Engineer: A tryptophan sits on the helical face of our target, a DUF2508 domain-containing protein, where a nanobody is modelled to bind.

Target: MFFQKKGKLRKEYDDNLIVLLEKVKNEWLRQKRMVEQSVEPSQDVLCSLKIAEAKYFFLLKEAKRRPVKMEQW

Starting nanobody: EVQLVESGGGLVQAGGSLRLSCAASGFIFSLDVMGWYRQAPGKQRVVVASIAMAGITDYPDSVKGRFTISRDNAKNTVYLQMNSLKPEDTAVYYCAKLDYRGGRIFPHWGQGTQVTVSS

Analyst: All structures and binding outcomes here are computational estimates, and none has been measured. Numbering runs sequentially along each chain, without an antibody scheme.

Engineer: Binder M53, in CDR2, lies against target L49, K50 and E53, with a backbone hydrogen bond to E53. Is M53H a gain, a loss or neutral?

Analyst: A large predicted loss. The mutant has no reliable placement, perhaps because a rigid, polar ring cannot substitute for a flexible, greasy chain.

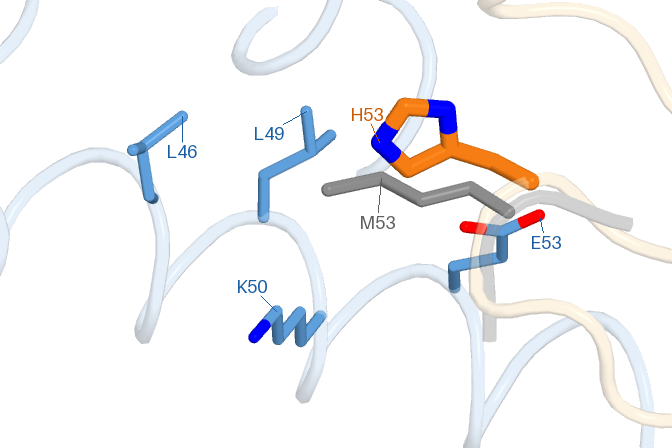
M53H near target L46, L49, K50 and E53, with the old side chain gray, the new one orange and target residues blue. These views use one predicted model apiece and draw its polar contacts as dashes; some don't hold up in repeat predictions, and the text doesn't count them.

Engineer: Next door, binder A54 bonds to target E53 through its backbone. How does A54D look?

Analyst: Poor; predicted binding deteriorates sharply, with no convincing complex. The added carboxylate probably repels E53.

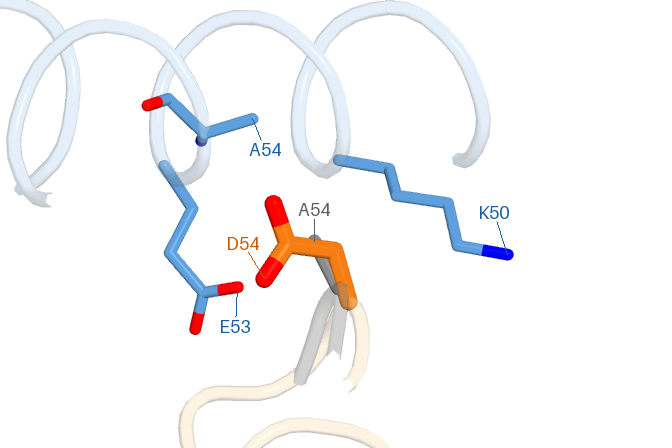
A54D laid onto the parent pose, near target K50, E53 and A54.

Engineer: Binder I56, also in CDR2, rests on target A54, F57 and F58. Would I56N be a stronger or weaker candidate?

Analyst: Weaker, the prediction suggests. Its position is uncertain, but a polar amide likely suits this hydrophobic patch poorly.

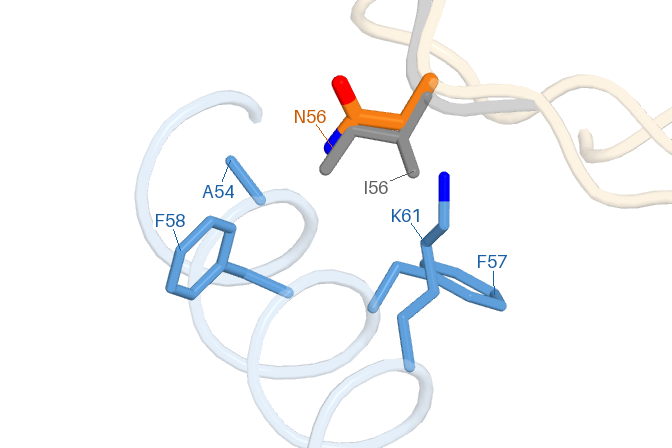
I56N laid onto the parent pose, near target A54, F57, F58 and K61.

Engineer: Binder R104, in CDR3, has no consistent target contact. True or false: R104L boosts affinity.

Analyst: False; predicted affinity stays about level. Leucine finds no lasting partner either, so the parent sequence stays.

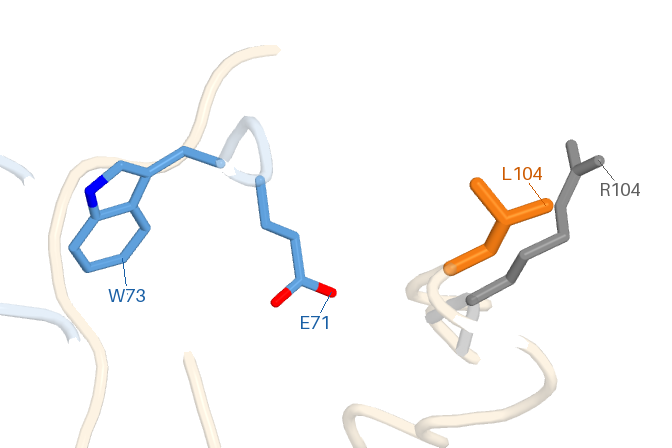
R104L with target E71 and W73.

Engineer: Binder A52, in CDR2, sits against target E53 and F57. Can I order A52G without worrying about losing binding?

Analyst: No, predicted binding drops steeply, and no clear pose emerges. Removing the methyl may leave a gap and loosen the loop.

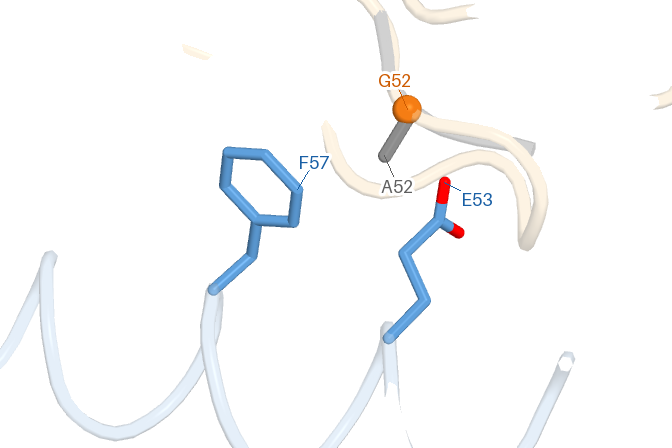
A52G laid onto the parent pose, near target E53 and F57.

Engineer: Label A52R, at that same contact, as gain, loss or neutral.

Analyst: A large computed loss, again without a dependable pose. Arginine probably crowds the interface; alongside glycine, it suggests a snug, alanine-sized space.

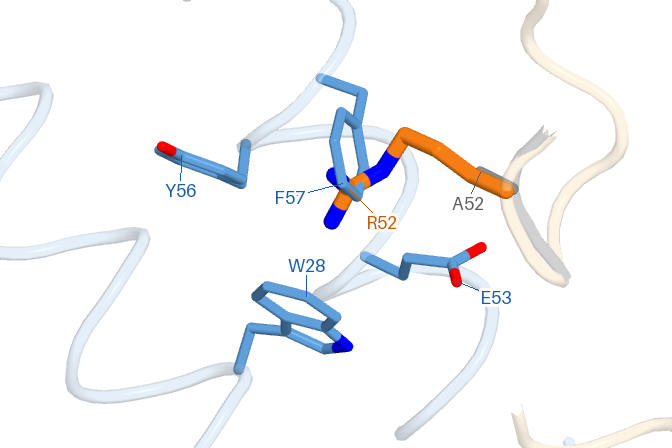
A52R laid onto the parent pose, near target W28, E53, Y56 and F57.

Engineer: Back at binder R104, which lacks a regular partner, how does R104G look?

Analyst: Promising: predicted binding improves, and this becomes the parent sequence. Glycine only grazes target K25, but binder Y100 gains contact with target Y56, and binder R101 forms a backbone hydrogen bond to K25. Binder M53 loses its packing against target E53. Since leucine makes little difference, glycine's backbone freedom may be what lets CDR3 settle.

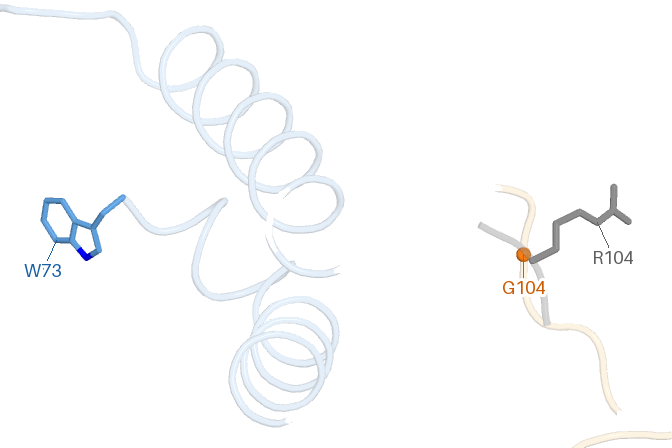
R104G with target W73.

Engineer: Binder G102, in the same loop, brushes target K25 and L29. Would G102P be stronger or weaker?

Analyst: Much weaker in the prediction, with no trustworthy pose. Proline may forbid the backbone shape this loop needs.

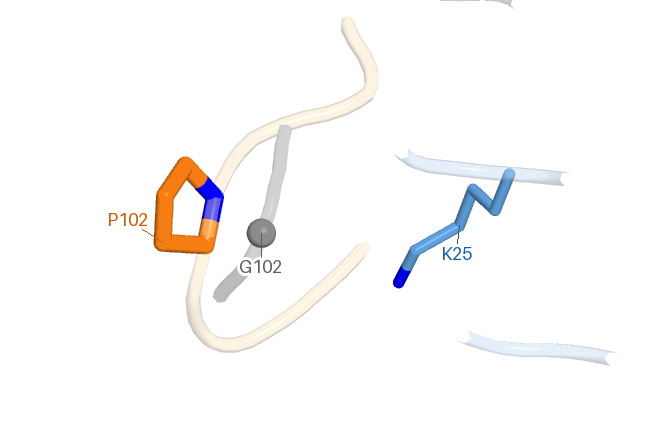
G102P near target K25.

Engineer: Binder Y100, in CDR3, now nestles against target W28, Y56 and F57. True or false: Y100I boosts affinity.

Analyst: False; expected affinity falls sharply, and the placement becomes uncertain. A short, branched chain probably cannot span that aromatic cluster.

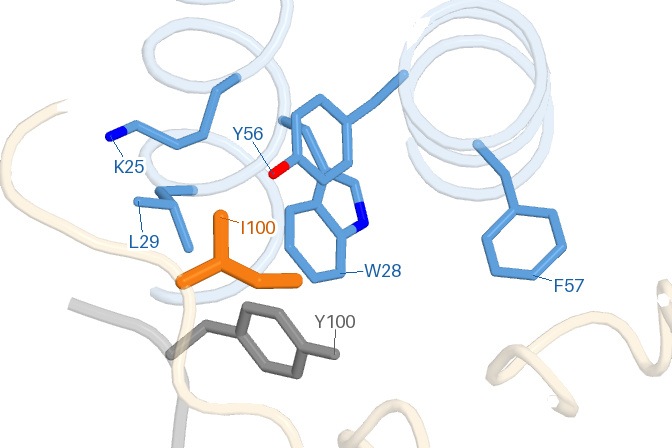
Y100I near target K25, W28, L29, Y56 and F57.

Engineer: Can I safely order Y100L against the same cluster?

Analyst: No, modelled binding drops heavily here too, without a reliable pose. Both replacements are hydrophobic, so tyrosine's broad ring, and possibly its hydroxyl, seems to matter.

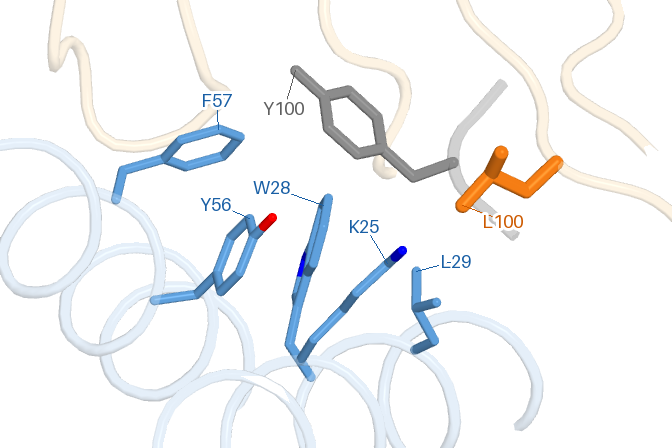
Y100L laid onto the parent pose, near target K25, W28, L29, Y56 and F57.

Engineer: Binder V33, in CDR1, touches target W28 and F57. Is V33G a gain, a loss or neutral?

Analyst: A predicted loss. Glycine keeps no regular contact, and binder I56 loses target F58. Valine likely fills space beside the rings and supports neighbouring packing.

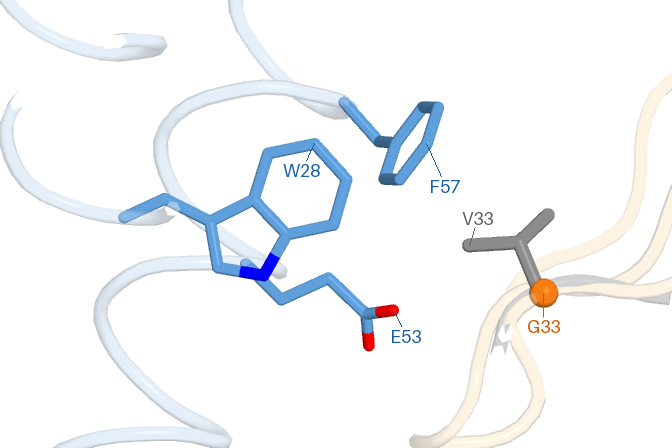
V33G near target W28, E53 and F57.

Engineer: Binder L31, also in CDR1, currently leans on target V35 and E36. How does L31I look?

Analyst: Promising: computed binding improves, and the replacement joins R104G in the parent sequence. Isoleucine touches target V35 and L49, though binder D58 stops packing against target K61. Branching nearer the backbone may fit this hydrophobic pair better.

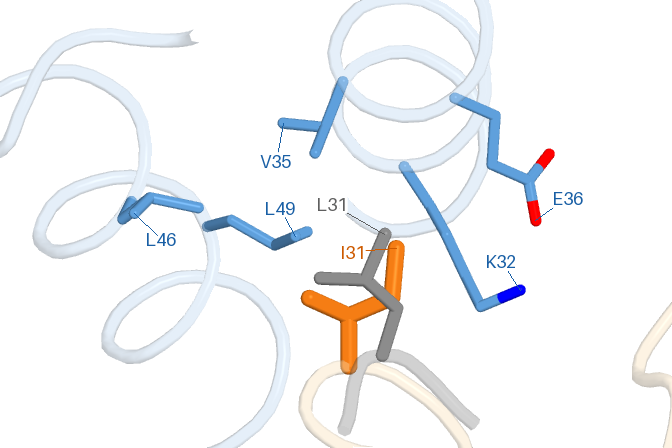
L31I near target K32, V35, E36, L46 and L49.

Engineer: Binder G102 still skims target K25 and L29. Would G102R be stronger or weaker?

Analyst: Neither; it is predicted to be about equivalent and is not kept. The same light contacts remain. A long side chain fits, which suggests proline's problem is its backbone constraint.

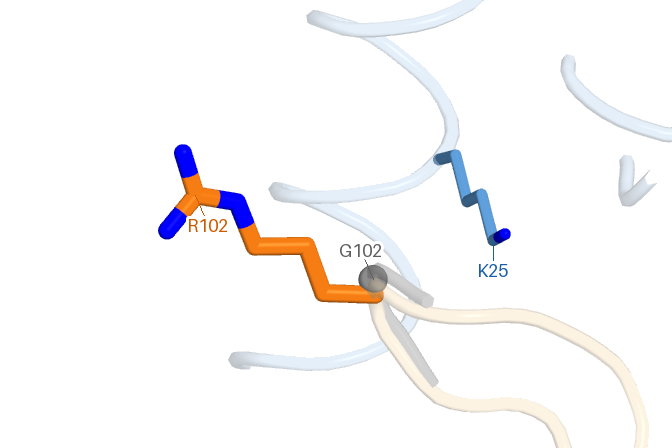
G102R near target K25.

Engineer: Binder M53 retains target L49 and K50, plus its backbone bond to E53. True or false: M53I boosts affinity.

Analyst: False; predicted affinity goes far down. Isoleucine keeps those interactions and adds packing against target E53, so the contacts do not explain it. Considering histidine too, methionine's flexible, unbranched shape may matter.

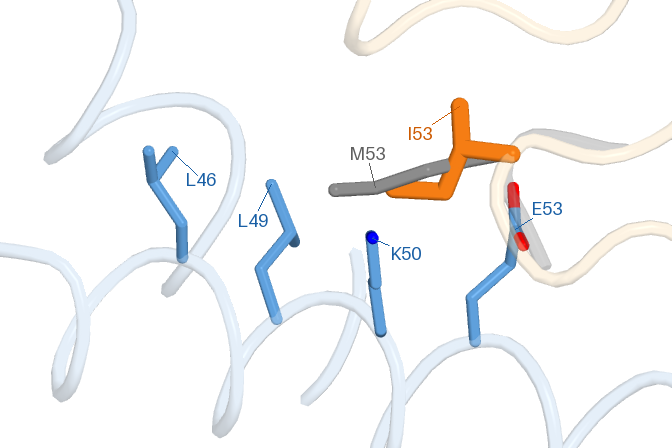
M53I near target L46, L49, K50 and E53.

Engineer: Binder I31 lies against target V35 and L49. Can I order I31Y without risking binding?

Analyst: No, binding is expected to drop greatly. Tyrosine keeps target V35 but trades L49 for L46. Its ring is probably too bulky to sit where isoleucine or leucine does.

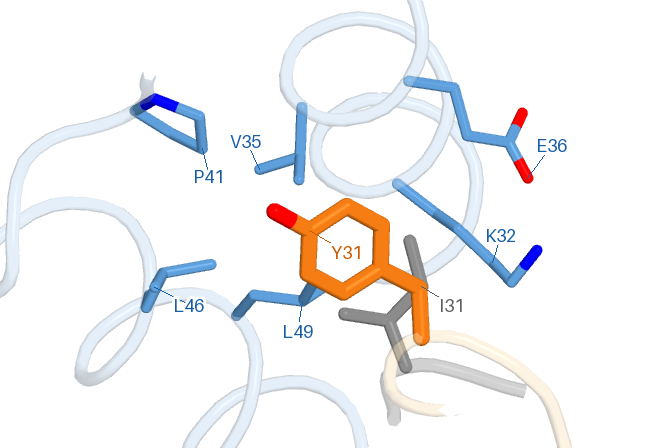
I31Y near target K32, V35, E36, P41, L46 and L49.

Engineer: Binder D32, in CDR1, forms a salt bridge with target K32 and lies close to target E36. Label D32N as gain, loss or neutral.

Analyst: A predicted gain, carried into the parent sequence. Asparagine hydrogen-bonds to target K32. Relieving repulsion from E36 probably outweighs giving up the salt bridge.

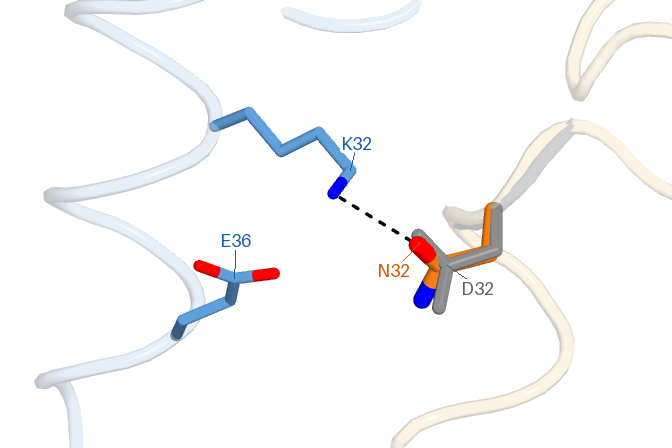
D32N near target K32 and E36.

Engineer: Which mutant ranks best overall?

Analyst: The one combining L31I, D32N and R104G. It is predicted to bind far better than the start, with a confidently modelled interface.

Its sequence: EVQLVESGGGLVQAGGSLRLSCAASGFIFSINVMGWYRQAPGKQRVVVASIAMAGITDYPDSVKGRFTISRDNAKNTVYLQMNSLKPEDTAVYYCAKLDYRGGGIFPHWGQGTQVTVSS

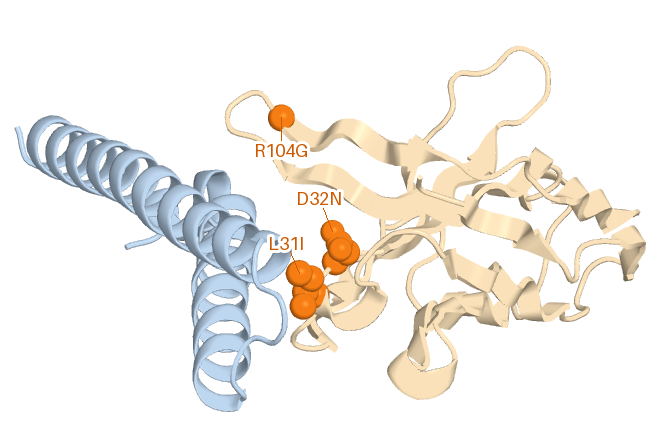
The whole final complex, with the target pale blue, the binder pale orange and the side chains that differ from the start as orange spheres.

Engineer: So what does this target want from a binder?

Analyst: The predictions favor close packing around target W28 and F57, supplied by tyrosine at binder position 100, valine at 33, alanine at 52 and isoleucine at 56. Toward target L49, they favor methionine at binder 53 and isoleucine at 31.

The modelled polar links run from the backbones of binder M53 and A54 to target E53, binder T57 to target K61, and binder R101 to target K25, alongside a salt bridge from binder D58 to target K64. A neutral amide is preferred at binder 32, near opposite target charges, and glycine at 104, probably for loop freedom.

On the binder, the predictions disfavor acids at 32 and 54, shrinking 33 or 52, bulk at 31 or 52, histidine or isoleucine at 53, a polar amide at 56, aliphatic replacements at 100 and proline at 102.